The target is a YciI-like protein from Alteromonadales. Its binding site is a mostly helical surface that mixes hydrophobic and charged side chains, with a small contribution from strands.

Target sequence: MLVQFNCIDHPSSMQNIRLEHLGAHLAWVEENMANICVAGPLKDNGEIVGSLYVLATEGIDEAKAILFSDPYYLANIWQTVTIHEFNAYAGNWVGGKNWPT

Starting antibody Fv: VH: EVQLVQSGAEVKKPGSSVKVSCKASGGTHNLLLASWVRQAPGQGLEWMGAIILMYDLINYAQKFQGRVTITADESTSTAYMELSSLRSEDTAVYYCARNHGYSLGPYYWGQGTLVTVSS VL: NFMLTQPHSVSESPGKTVTISCTRSSGSIKRNQLQWYQQRPGSAPTTVIYEGDKRPSGVPDRFSGSIDSSSNSASLTISGLKTEDEADYYCQSLDASAFADVFGGGTKLTVL

Predicted starting complex, target first:
């Protein structure tokens, strides 16, 4: 299944904390690459305001276990983490049409 | 392993500008940082500024603010440093440095570029 | 902003052990942000320790790094000193709050 995580940074700038943990975070991304469909920072007016993840796992509890081991999560960068199951029915990243027939 | 090759030595007049290049080759994965450091004759290492490419984050030492410009061309794995309004005190060897893996400290060093500022 | 303070010079005899200190003036010293460089006369710096205690490939295991949190300092230790170890040594740390690299003033190692 796919699980979407919408991670919103605390209102004060988290850029210094993100920089401090960037190396560990990128190592975590590489270690978990097989479960990451897409991941990256969210920007508003050129400033990082959050992170978006779509993970592929057997269930939502496994996806949470992976995300909650992210050095960025452990560093308390995010004010909120909203979690939803996702169906990738369309898009050029998923081969075009991918909806049920 | 990563190798950094810098542009050749330059002789400049006071008030002019210099642009030094630093091309990375070999082991090109995770080149996230480009840092510039200079060394005047008989002196220690002096940080000038750096760019973290992933964040488009550029910062300069206060001493060089307004005179230094650091850029990078990811398509050629080349970083650049331009120093304007040159003075005799800017005579130094200029080094570029890049990171290794996910470590964001200077790790690989270029051979250095001697810039001589004389009238 | 913080400073990194190193002794100006150290000396020791061949075959002995030397330790070069690097003391951070404010804020806690962090191993994963700390590097040591060797610079021989007329040459570019080379990395001998990164992330506090890790050696690059090709650096002899007689070079080691450590952190002492109680003194807020890092140490570069060179055992089995050789004449080729005669060089200047610099510590460096990231200042994440300023996005800046802070260098120590350097230590001249003489092997007598």
């Amino acid at each position: 299944m796919l699980v979407q995580f919408n991670c919103i940074d605390h209102p004060s700038s988290m850029q210094n904390i993100r920089l401090e943990h960037l190396g560990a975070h990128l190592a975590w991304v590489e270690e978990n690459m097989a479960n990451i469909c897409v991941a990256g920072p969210l920007k508003d007016n050129g400033e990082i305001v959050g992170s978006l993840y779509v993970l592929a796992t057997e269930g939502i509890d496994e996806a949470k276990a992976i995300l909650f081991s992210d050095p960025y999560y452990l560093a308390n960068i995010w004010q909120t983490v909203t979690i939803h199951e996702f169906n990738a029915y369309a898009g050029n990243w998923v081969g075009g049409k991918n909806w049920p027939t | 392993e990563v190798q950094l090759v810098q542009s050749g030595a330059e002789v400049k007049k006071p008030g002019s500008s210099v642009k030094v290049s630093c091309k990375a080759s070999g082991g090109t994965h995770n080149l996230l940082l480009a840092s510039w450091v200079r060394q005047a004759p008989g002196q220690g290492l002096e940080w000038m500024g750096a760019i973290i490419l992933m964040y488009d984050l550029i910062n300069y030492a206060q001493k060089f603010q307004g005179r230094v410009t650091i850029t990078a061309d990811e398509s050629t794995s080349t970083a650049y440093m331009e120093l304007s309004s040159l003075r005799s005190e800017d005579t130094a060897v200029y080094y570029c440095a890049r990171n290794h893996g996910y470590s964001l400290g200077p790790y690989y060093w270029g051979q250095g570029t001697l810039v001589t500022v004389s009238s | 902003n913080f400073m990194l303070t190193q002794p100006h010079s150290v000396s020791e005899s061949p075959g002995k052990t030397v330790t070069i200190s690097c003391t951070r003036s404010s804020g806690s010293i962090k191993r994963n942000q700390l590097q040591w460089y060797q610079q021989r006369p007329g040459s570019a710096p080379t990395t001998v320790i990164y992330e506090g205690d890790k050696r690059p490939s090709g650096v002899p295991d007689r070079f080691s790094g450590s952190i002492d949190s109680s003194s807020n300092s890092a140490s570069l230790t060179i055992s089995g000193l050789k004449t080729e170890d005669e060089a200047d040594y610099y510590c460096q740390s990231l200042d994440a709050s300023a996005f800046a690299d802070v260098f120590g003033g350097g230590t001249k190692l003489t092997v007598l």

Binder residues carry HC for heavy chain or LC for light chain and are numbered sequentially along each; unprefixed residues belong to the target. Every structure and effect here comes from a computer model's assessment of the interface, not from measurement.

## HC 54 and LC 97

What happens with leucine in place of HC Met54 and glutamine in place of LC Ser97? Predicted binding is essentially unchanged, so the starting design remains the template, the running best on which each mutant is built. The leucine keeps methionine's contact with Leu26 and adds Leu22, while the glutamine loses a backbone hydrogen bond to Asn16. These effects may cancel, or both may be small.

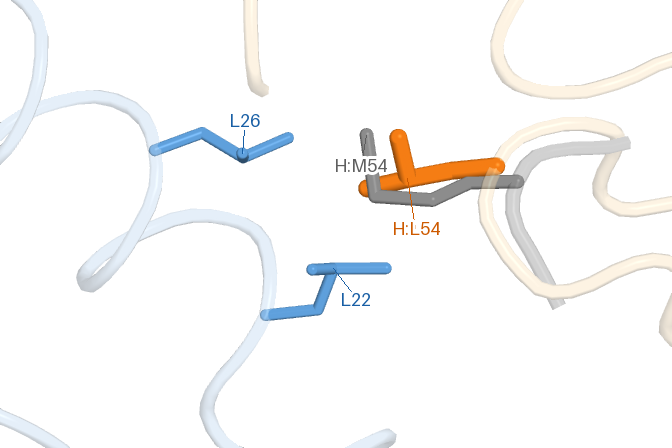
Leucine in place of HC Met54 beside Leu22 and Leu26, with the old side chain gray, the new orange and target residues blue. Here and below, any dashes link polar atoms that lie close in one sampled model; the text goes by what most predictions agree on, which may be fewer bonds.

## HC 55

How does tryptophan fare in place of HC Tyr55? It is predicted to improve binding, and this mutant becomes the template. Tyrosine lies against Leu22 and Ile48 and hydrogen-bonds to Tyr72. Tryptophan gives up that bond but also covers Arg18 and Leu19, and HC Leu32, HC Met54 and LC Ala96 gain contacts. Broader packing apparently outweighs the lost bond.

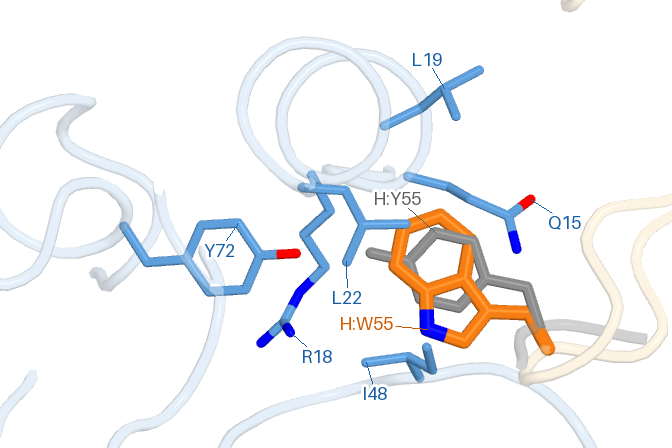
Tryptophan in place of HC Tyr55, with Arg18, Leu19, Leu22, Ile48 and Tyr72.

## HC 102 and LC 97

What about threonine in place of HC Tyr102, with asparagine in place of LC Ser97? The mutant underperforms in silico. Threonine retains contact with Leu26, Ala27 and Glu30 but loses Gly23 and the hydrogen bond to Glu30. Since the asparagine gains a backbone hydrogen bond to Asn16, the missing tyrosine is the likelier cause.

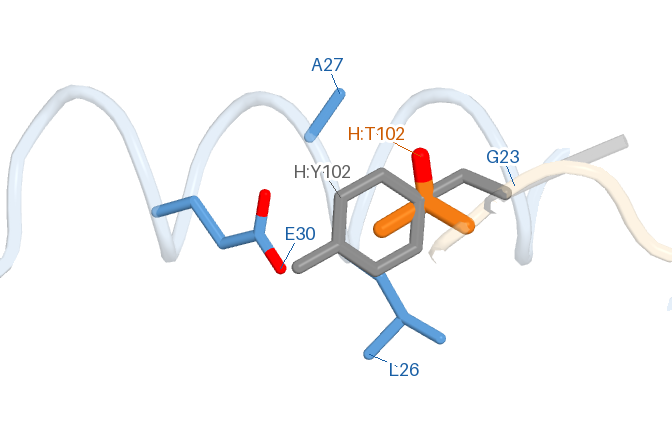
Threonine in place of HC Tyr102, with Gly23, Leu26, Ala27 and Glu30.

## LC 96

Does threonine in place of LC Ala96 make a difference? Predicted binding stays about the same, and the template stands. Alanine touches Glu20; threonine reaches Leu19 as well, with no evident benefit.

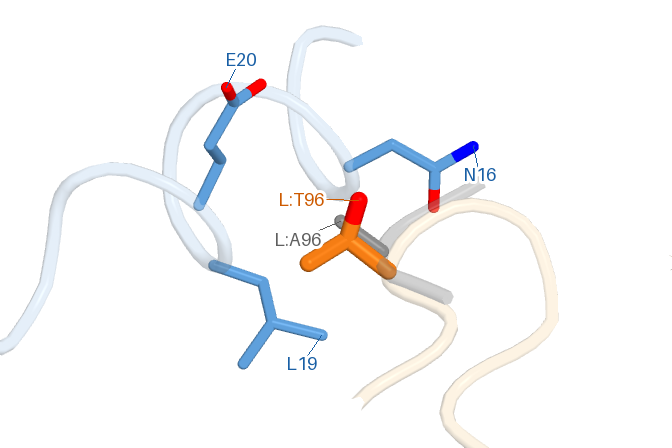
Threonine in place of LC Ala96, near Asn16, Leu19 and Glu20.

## HC 54 and LC 96

What do two branched residues do, isoleucine in place of HC Met54 and valine in place of LC Ala96? They leave predicted binding roughly level, and neither is kept. Isoleucine holds Leu26 but loses Leu22, valine adds Asn16, and LC Lys30 packs less against Glu20. Both replaced positions seem to tolerate modest changes of shape.

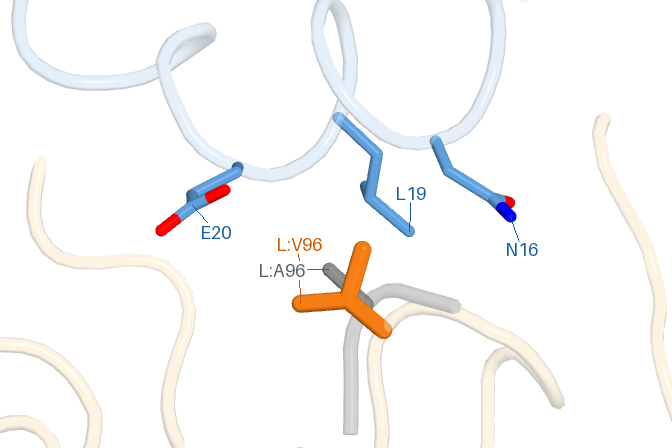
Valine in place of LC Ala96, near Asn16, Leu19 and Glu20.

## HC 102 and HC 104

What follows from tryptophan in place of HC Tyr102 and glycine in place of HC Leu104? Predicted binding is sharply reduced. The mutant cannot be placed reliably on the target, so its contacts are unknown. The larger ring may not fit tyrosine's spot on the helix, and glycine removes a side chain that meets Leu22; either could be responsible.

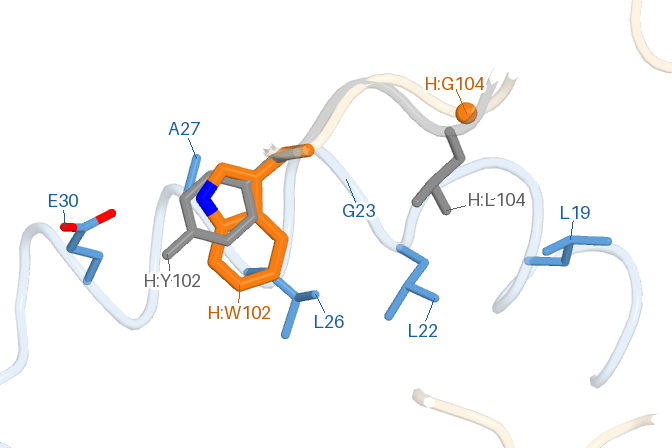
Tryptophan in place of HC Tyr102 and glycine in place of HC Leu104, overlaid on the template's pose near Leu22, Leu26 and Glu30.

## LC 30

Can histidine serve in place of LC Lys30? This mutant is predicted to bind more weakly. Lysine packs against Glu20 and forms a salt bridge with it, whereas histidine only grazes it, probably because it is shorter and mostly uncharged.

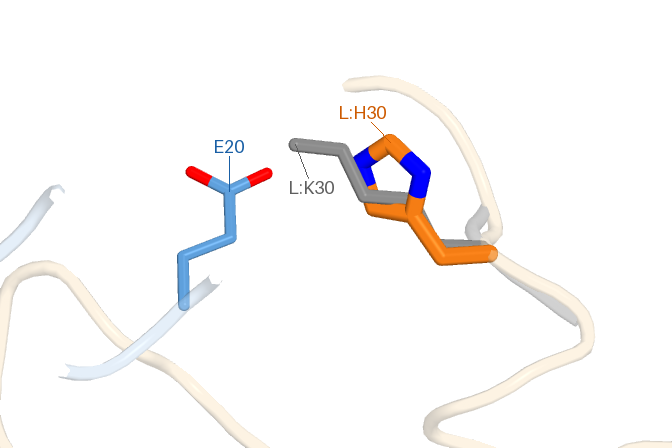
Histidine in place of LC Lys30, beside Glu20.

## HC 102

How does lysine do in place of HC Tyr102? It underperforms badly in silico, with no dependable binding arrangement. Lysine could in principle pair with Glu30, but a flexible, charged chain is probably a poor substitute for a ring lying across Gly23, Leu26 and Ala27.

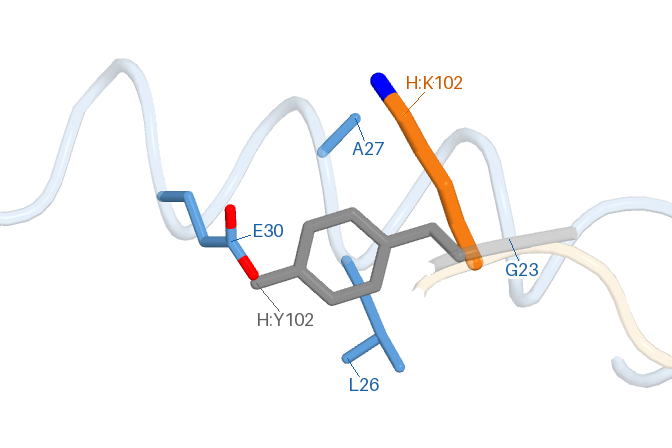
Lysine in place of HC Tyr102, with Gly23, Leu26, Ala27 and Glu30.

## HC 52

And arginine in place of HC Ile52? The replacement is predicted to impair binding severely. Isoleucine rests on Leu19, while the mutant's position is too uncertain to read contacts from. A long, charged side chain plausibly disrupts this hydrophobic patch.

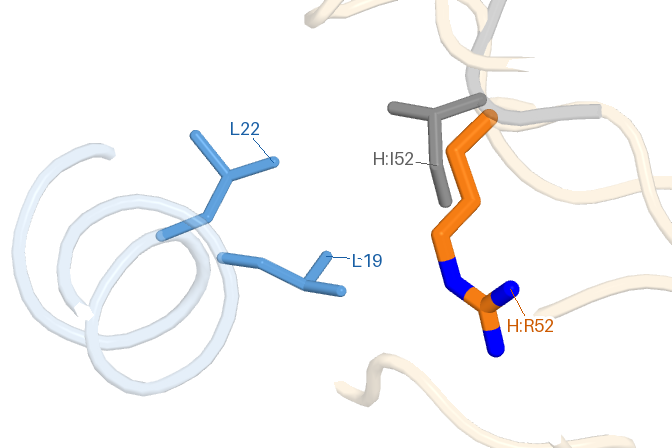
Arginine in place of HC Ile52, overlaid on the template's pose near Leu19 and Leu22.

## LC 33 and LC 96

What comes of phenylalanine in place of LC Gln33, together with threonine in place of LC Ala96? The pair outperforms the template in silico, and both are carried forward. Phenylalanine packs against Glu20, which glutamine hardly reaches, and threonine keeps alanine's contact there, though LC Lys30 loses its packing. Because threonine alone makes little difference, the ring probably supplies the gain, perhaps by covering the glutamate's nonpolar stem.

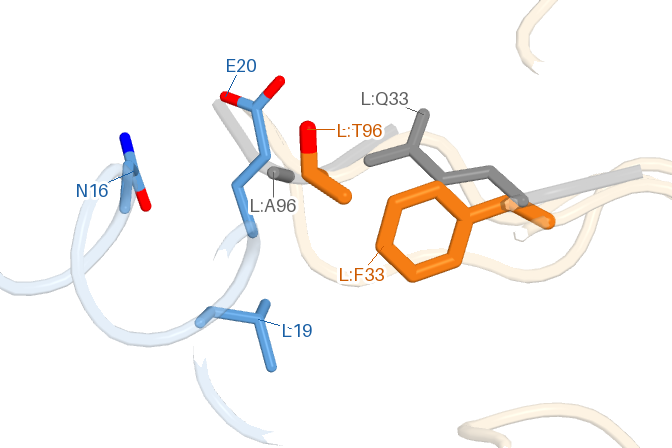
Phenylalanine in place of LC Gln33 and threonine in place of LC Ala96, near Asn16, Leu19 and Glu20.

## HC 52 again

Does an isomer matter, leucine in place of HC Ile52? The mutant is predicted to bind more tightly and becomes the template. The contact moves from Leu19 to Leu22, while LC Leu94 takes up Leu19 and LC Lys30 settles back against Glu20. HC Leu32 loses Leu26, and LC Ser97 loses a backbone hydrogen bond to Asn16. Different branching may let the whole interface seat better.

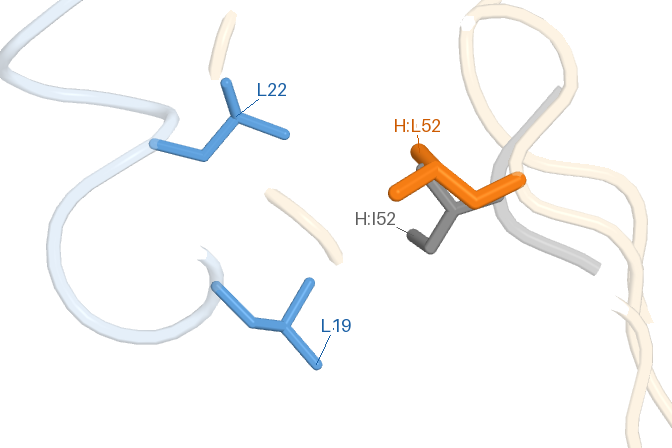
Leucine in place of HC Ile52, with Leu19 and Leu22.

## HC 57

What is the effect of aspartate in place of HC Leu57? Predicted binding is greatly reduced. Leucine leans on Gln15, which aspartate scarcely meets, and LC Lys30 loses packing against Glu20. These changes hardly explain so large a drop; the cost of partly burying a charge may contribute.

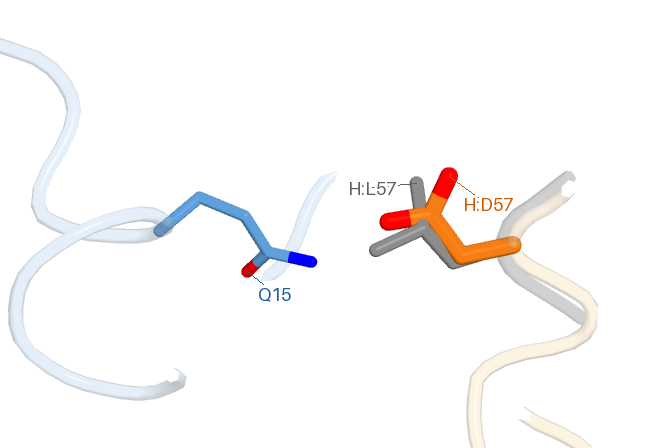
Aspartate in place of HC Leu57, beside Gln15.

## HC 57 and HC 102

How about arginine in place of HC Leu57, with valine in place of HC Tyr102? This mutant is predicted to bind far more weakly, and no trustworthy complex emerges. It lacks both the leucine that meets Gln15 and the tyrosine that bonds to Glu30, so the two effects cannot be separated.

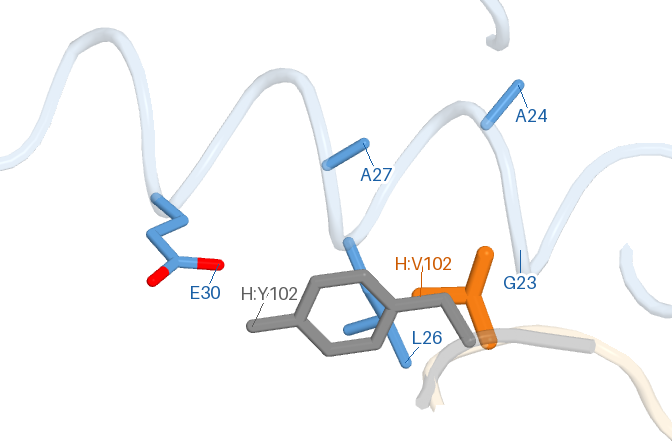
Valine in place of HC Tyr102, overlaid on the template's pose near Gly23, Leu26, Ala27 and Glu30.

## LC 33 and LC 94

Where do asparagine in place of LC Phe33 and glutamine in place of LC Leu94 lead? Together they are predicted to impair binding. Asparagine loses the ring's contact with Glu20, and glutamine only brushes Leu19, where leucine packs. Lost nonpolar packing is a likely reason, though each replacement's share is unknown.

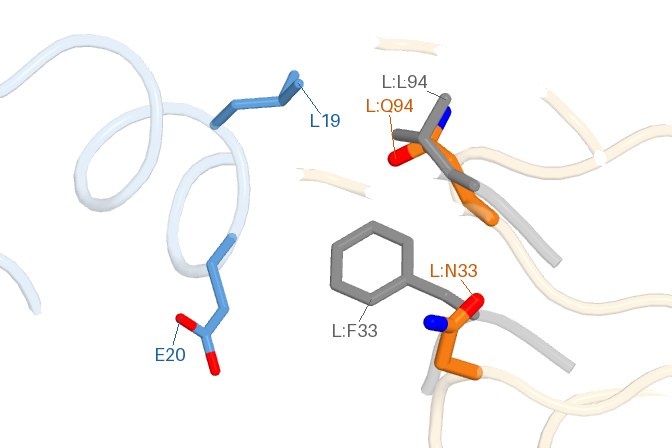
Asparagine in place of LC Phe33 and glutamine in place of LC Leu94, with Leu19 and Glu20.

## HC 55 again

What does glutamate do in place of HC Trp55? It underperforms in silico. In this template tryptophan spans Gln15, Arg18, Leu19, Leu22 and Ile48, of which glutamate keeps only Leu22. A new salt bridge from HC Asp56 to Lys43 apparently cannot make up for the lost packing.

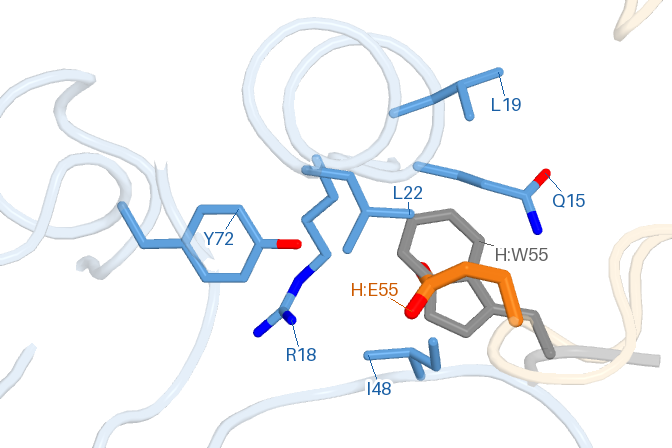
Glutamate in place of HC Trp55, with Gln15, Arg18, Leu19, Leu22 and Ile48.

## HC 104

How does phenylalanine compare in place of HC Leu104? Predicted binding is reduced. The ring keeps leucine's contact with Leu22 and adds Gly23 and Leu26, and LC Thr96 gains a hydrogen bond to Glu20. The contacts do not account for the result, although crowding is possible.

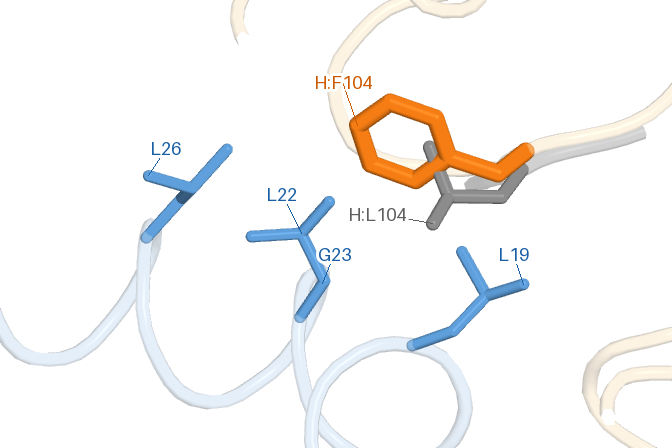
Phenylalanine in place of HC Leu104, with Leu19, Leu22, Gly23 and Leu26.

## Another ring at HC 55

What changes with phenylalanine in place of HC Trp55? The mutant is predicted to bind more weakly. The smaller ring retains Arg18, Leu19, Leu22 and Ile48 but loses Gln15, while HC Asp56 again pairs with Lys43. Since tyrosine also trails tryptophan, ring size seems to matter here.

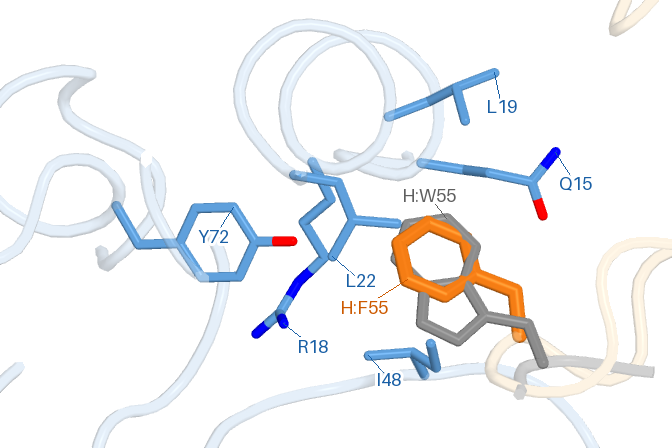
Phenylalanine in place of HC Trp55, with Gln15, Arg18, Leu19, Leu22 and Ile48.

## What the predictions favor

The best design combines HC Leu52, HC Trp55, LC Phe33 and LC Thr96. It far outperforms the starting design in silico, with moderate confidence in its modelled interface.

Its sequence: VH: EVQLVQSGAEVKKPGSSVKVSCKASGGTHNLLLASWVRQAPGQGLEWMGAILLMWDLINYAQKFQGRVTITADESTSTAYMELSSLRSEDTAVYYCARNHGYSLGPYYWGQGTLVTVSS VL: NFMLTQPHSVSESPGKTVTISCTRSSGSIKRNFLQWYQQRPGSAPTTVIYEGDKRPSGVPDRFSGSIDSSSNSASLTISGLKTEDEADYYCQSLDTSAFADVFGGGTKLTVL

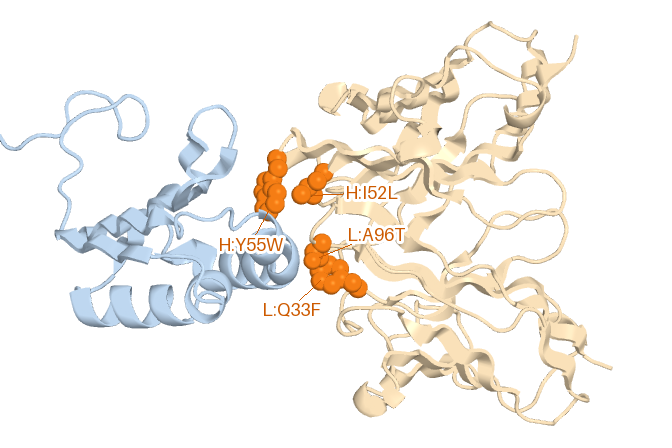
The whole final complex, with the target pale blue, the binder pale orange and side chains that differ from the start as orange spheres.

So what does this target want from a binder? The predictions favor two aromatic anchors: tryptophan at HC 55, reaching from Gln15 across Leu19 and Leu22 to Ile48, and tyrosine at HC 102, lying along the helix and hydrogen-bonding to Glu30. Around them they favor leucines at HC 52 and HC 104 against Leu22, at HC 57 against Gln15, and probably at LC 94 against Leu19. Glu20 appears best served by lysine at LC 30 for its charge and phenylalanine at LC 33 for packing. HC 54, LC 96 and probably LC 97 allow more latitude.

The predictions argue against the charged residues tried at HC 52, HC 55, HC 57 and HC 102, a smaller ring at HC 55, and a bulky ring at HC 104. Even with target charges nearby, these positions appear to need uncharged side chains of closely fitting shape.